Substitutions in a nanobody designed against glucose-1-phosphate adenylyltransferase

The target was glucose-1-phosphate adenylyltransferase from green plants, possibly a single domain of it: MGADYYETEADKRFLAAKGSVPIGIGRNSHIKRAIVDKNARIGENVKIINSDNVQEAARETQGYFIKSGIVTVIKDALIPSGTVI

The starting nanobody, numbered sequentially rather than by an antibody scheme, was: EVQLQASGGGLVQAGGSLRLSCAASGRTSSITVMAWFRQAPGKEREFVTAIEVKGSLTSYTDSVKGRFTISRDNAKNTVYLEMNSLKPEDTAVYYCATVTRTGVFRVTDLGAWDYWGQGTQVTVSS

All structures and effects on binding described here were computed, not measured.

The first variant, G55S/S59Q in CDR2, ranked about level with the starting design. S59 had hydrogen-bonded to target R41; the longer glutamine still lay against R41 but bonded to the backbone of target N39. S55 met target E44, and binder K54 reached target S81. However, binder S56 lost its hydrogen bond to E44, and binder L57 left target L78. Gains and losses may have cancelled, and the starting design remained the current lead.

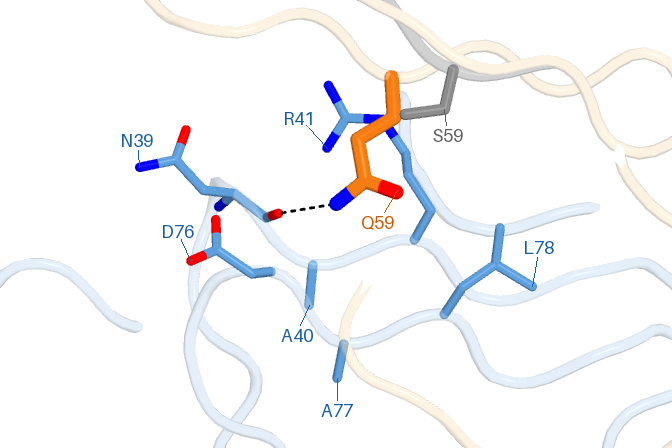
S59Q near target N39 and R41, with the old side chain in gray, the new one in orange and target residues in blue. The close-ups each come from a single predicted structure, whose polar contacts are dashed; the text follows the consensus of the predictions, so the two can differ.

R106F/T108K, in CDR3, was predicted to bind far worse. R106 had rested against target G63 and D76, and T108 had hydrogen-bonded to D76. Although lysine might have complemented that aspartate, the variant could not be placed reliably on the target, leaving the cause unresolved.

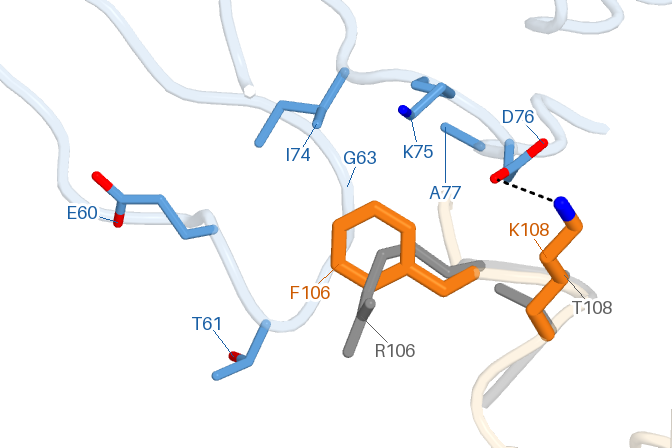
R106F/T108K with target T61, G63, I74 and D76.

F105M/R106N also ranked much lower. F105 had formed backbone hydrogen bonds with target Q62 and L78 while its side chain lay against L78. No dependable complex emerged. Flexible methionine may have supported this backbone pairing less well, or short, polar asparagine may have covered too little of the surface beside it.

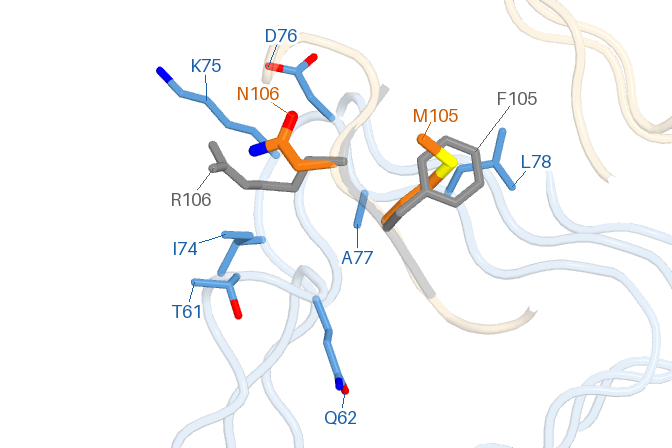
F105M/R106N with target Q62, D76 and L78.

With G103W/R106Y, predicted binding was far weaker. G103 in CDR3 had only grazed target L78 and P80. Tryptophan there and tyrosine at 106 added rigid rings on either side of F105 and could have crowded the loop, but the binding geometry was too uncertain to tell.

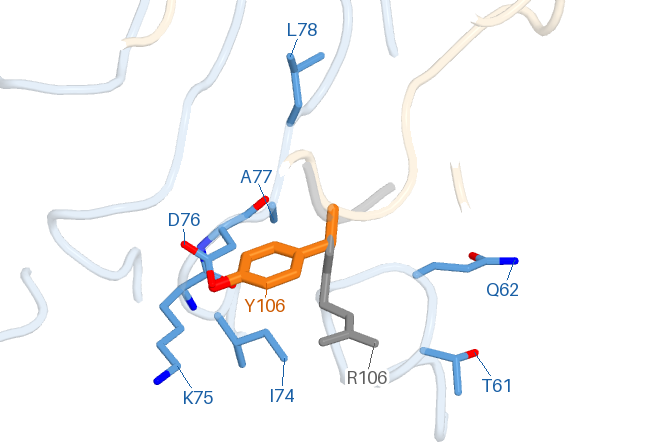
R106Y, overlaid on the earlier design's pose, near target T61, I74 and D76.

E52T/G103F came out far behind in the prediction. E52 in CDR2 had hydrogen-bonded to both the backbone and side chain of target S81, which the shorter threonine might not reach. Phenylalanine again put a ring in place of glycine. Without a well-defined complex, neither change could be singled out.

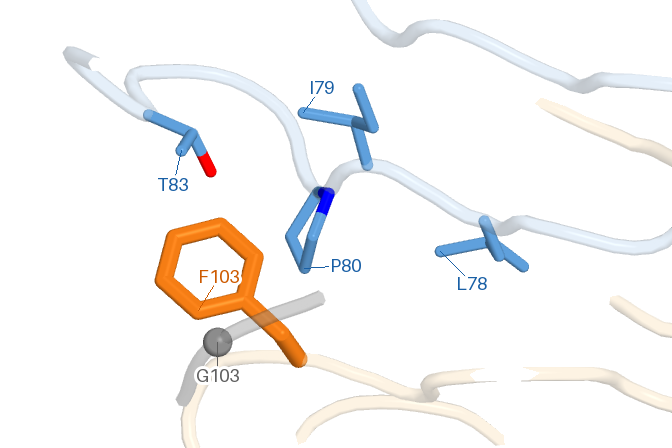
G103F, overlaid on the earlier design's pose, near target L78 and P80.

G103L/F105Y was predicted to destabilize the complex greatly, and its position on the target was uncertain. Leucine added branched bulk beside target L78 and P80, while tyrosine added a hydroxyl to the ring that had lain against L78. Either could have disturbed the fit of CDR3.

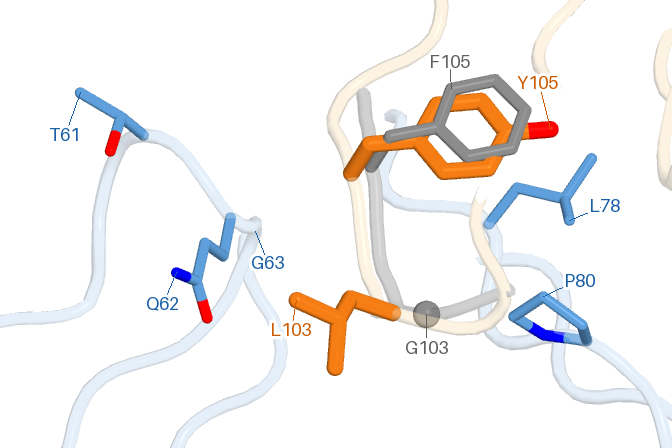
G103L/F105Y with target Q62, L78 and P80.

S59Q/R106L ranked higher. L106 kept arginine's contacts with target G63 and D76 and added T61, I74 and A77, suggesting that a branched aliphatic side chain suited this partly nonpolar patch. Q59 again bonded to the backbone of target N39, while binder T108 lost its hydrogen bond to D76. Since S59Q had been part of a neutral pair, leucine was the likelier source of the gain, though it was not tested alone. This variant became the current lead.

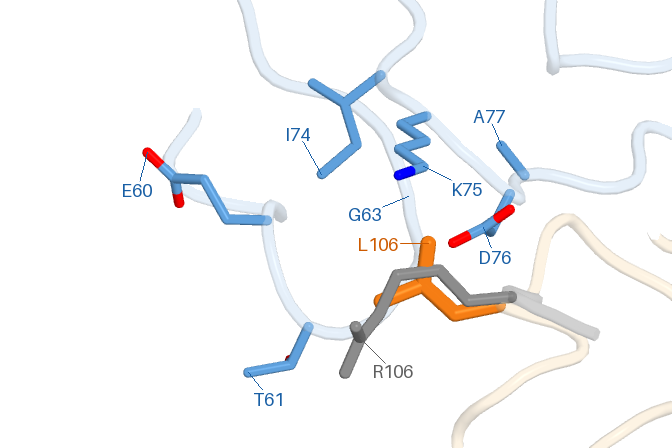
R106L with target T61, G63, I74, D76 and A77.

Against that lead, F105Y/T108V was predicted to bind much worse and gave no trustworthy model of the complex. T108 had still touched target D76, and valine offered a similar shape without the hydroxyl. Tyrosine at 105 had now appeared in two poorly ranked pairs, hinting that its added polarity or length was unwelcome near target L78.

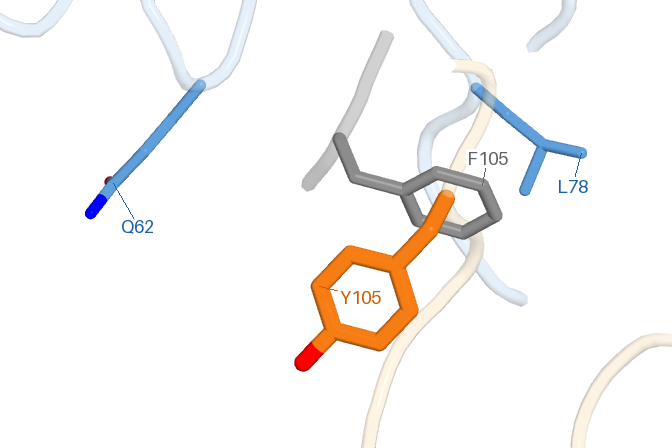
F105Y, overlaid on the earlier design's pose, near target Q62 and L78.

T32V/G103E came out ahead in the prediction, and both changes were carried forward. T32 in CDR1 had made no consistent contact, whereas valine settled against the nonpolar ring of target P80. Binder V104 also gained contact with target I85. E103 only brushed target Q62, L78, P80 and T83, so its contacts explained little. Position 103 could evidently accept a side chain, perhaps more readily a flexible, polar one than the hydrophobic ones tried earlier.

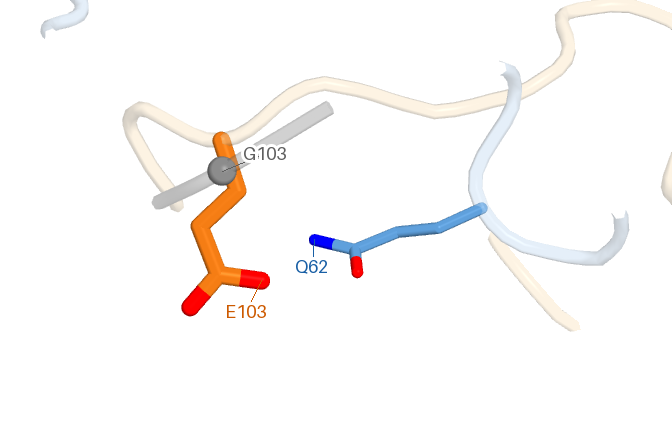
G103E beside target Q62.

Predicted binding was much weaker for L57I/R101L. L57 in CDR2 had spread across target R41, I42, G43 and L78, but isoleucine retained only R41, possibly because branching nearer the backbone altered its fit. Binder T58 gained a backbone hydrogen bond to R41, while binder S56 lost its bond to target E44. CDR3 position 101 barely reached target P80 with either side chain, so the visible losses lay in CDR2.

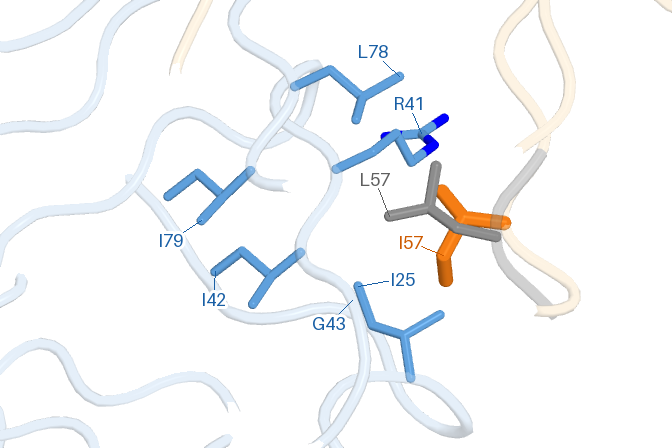
L57I with target R41, I42, G43 and L78.

E52Y/L106A ranked far below the current lead, with no reliable binding geometry. Tyrosine removed the carboxylate at the position that bonded to target S81, and alanine was probably too small to span the patch from target T61 to I74 and A77 that leucine had covered.

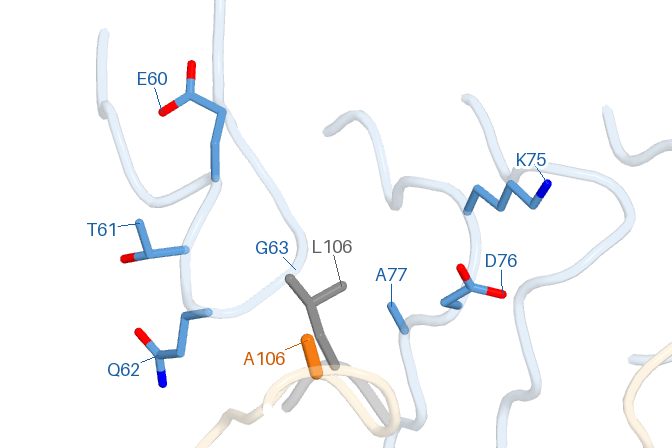
L106A, overlaid on the earlier design's pose, near target T61, G63, D76 and A77.

E52I/F105W was likewise predicted to bind far worse. An isoleucine side chain could not hydrogen-bond to target S81, and tryptophan enlarged the ring beside target L78, where it might have disrupted the backbone pairing. The complex was too poorly defined to separate these possibilities.

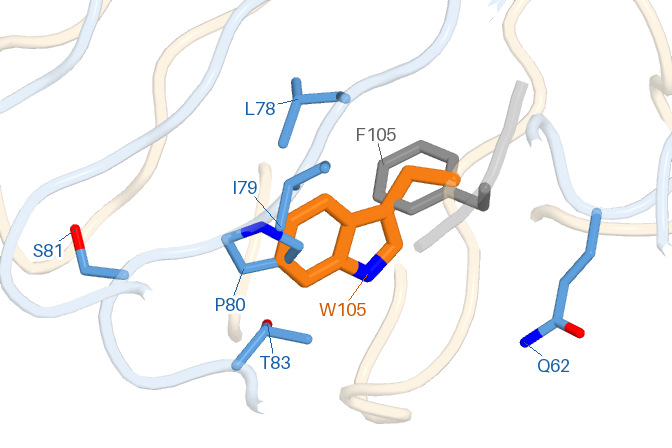
F105W, overlaid on the earlier design's pose, near target Q62, L78 and S81.

G55S/V104T was predicted to stabilize the complex and became the current lead. V104 had lain against target G63, Y64, I79 and I85. Threonine, similar in shape but bearing a hydroxyl, kept I79, met P80 and hydrogen-bonded to the backbone of Q62. S55 touched target G43 and E44, where glycine had made no lasting contact. Elsewhere in CDR2, K54 reached target S81, T58 formed a backbone hydrogen bond to R41, and L57 left R41 and I42 for I25, while S56 lost its bond to E44. The new bond to Q62 plausibly helped, but the two changes were not separated.

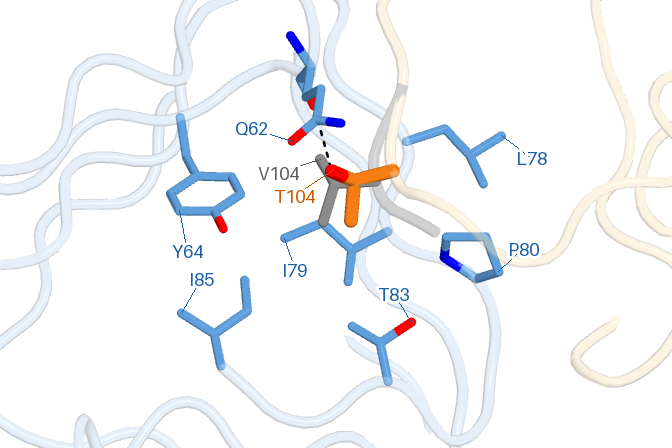
V104T with target Q62, Y64, I79 and P80.

S55Y/V107K came out well behind in the prediction and could not be positioned with confidence. V107 in CDR3 had paired its backbone with target D76 and rested against D76 and L78. Lysine may have lost that compact fit despite the nearby negative charge, and tyrosine may have been too large beside target G43 and E44.

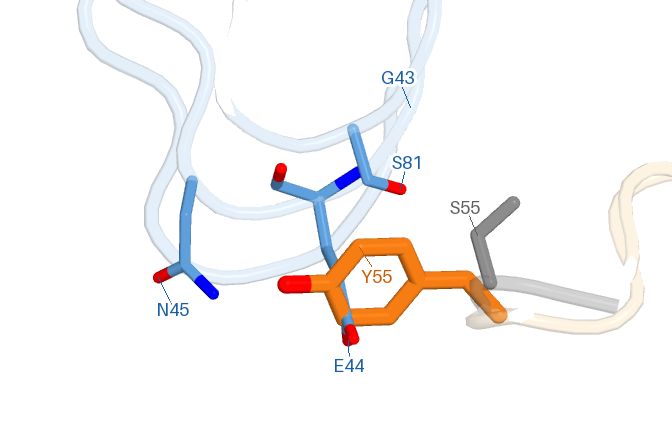
S55Y, overlaid on the earlier design's pose, near target G43, E44 and S81.

For L57V/L106G, predicted binding fell sharply, and no clear arrangement on the target was found. Valine shortened the side chain that had reached target I25. Glycine removed the one covering target T61, I74 and A77, and may also have loosened the backbone between F105 and V107, both of which hydrogen-bonded to the target.

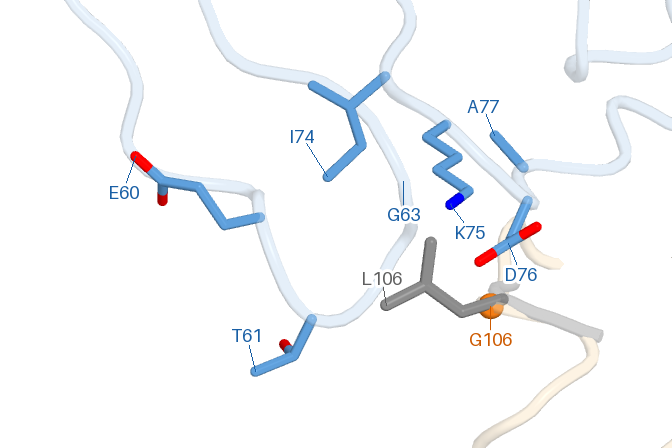
L106G, overlaid on the earlier design's pose, near target T61, I74, D76 and A77.

T104I/V107I ranked much lower than the current lead. I104 lay against target Y64 and I79 but lost threonine's hydrogen bond to Q62 and its contact with P80. I107 kept the same contacts as valine. Because earlier leads had managed without that bond using V104, its loss may not explain the whole drop; extra bulk at either position could have contributed.

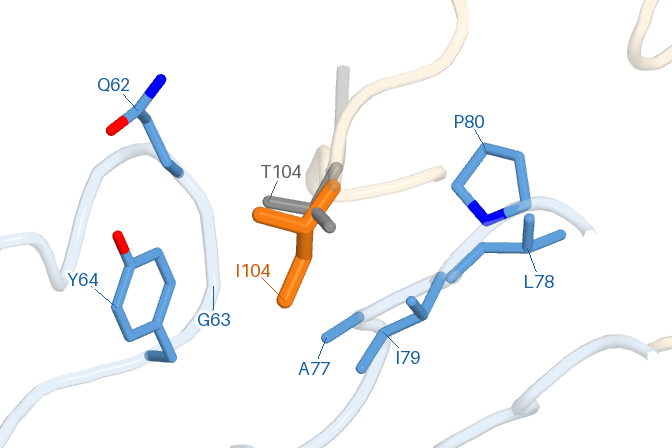
T104I with target Q62, Y64, I79 and P80.

The best design overall carried T32V/G55S/S59Q/G103E/V104T/R106L. It was predicted to bind far better than the starting nanobody, with a confidently modelled interface, and its sequence was: EVQLQASGGGLVQAGGSLRLSCAASGRTSSIVVMAWFRQAPGKEREFVTAIEVKSSLTQYTDSVKGRFTISRDNAKNTVYLEMNSLKPEDTAVYYCATVTRTETFLVTDLGAWDYWGQGTQVTVSS

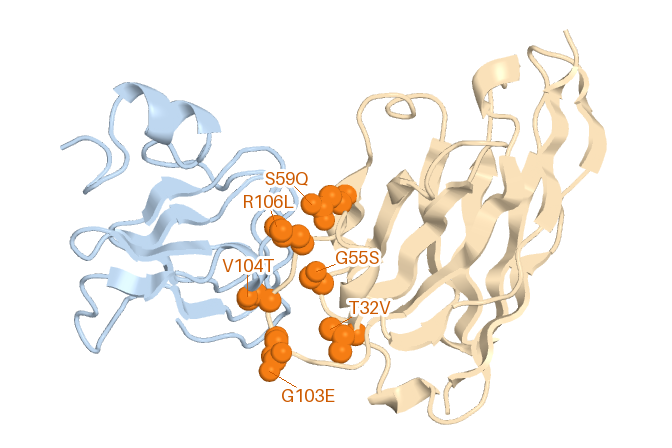
The whole final complex, with the target in pale blue, the binder in pale orange and side chains that differ from the start as orange spheres.

The predictions favored a CDR3 held by backbone hydrogen bonds, from F105 to target Q62 and L78 and from V107 to target D76. Around these, they favored phenylalanine at 105 and valine at 107 against target L78, a medium-sized aliphatic leucine at 106 over target T61, I74 and A77, and a small hydrogen-bonding threonine at 104 near target Q62, with T108 beside D76. In CDR1, compact nonpolar V32 and V33 covered target P80 and L78. In CDR2, the preferred design used the E52 carboxylate to bond to target S81, small S55 beside G43 and E44, leucine at 57 to reach I25, and the T58 backbone and Q59 to bond to R41 and N39.

The predictions disfavored variants that replaced E52 or F105, put large hydrophobic residues at 103, placed aromatic or small residues at 106, swapped L57 for a beta-branched residue, enlarged 104 and 107, or introduced lysine near target D76. Since every change was made as part of a pair, these preferences remained inferences about individual positions.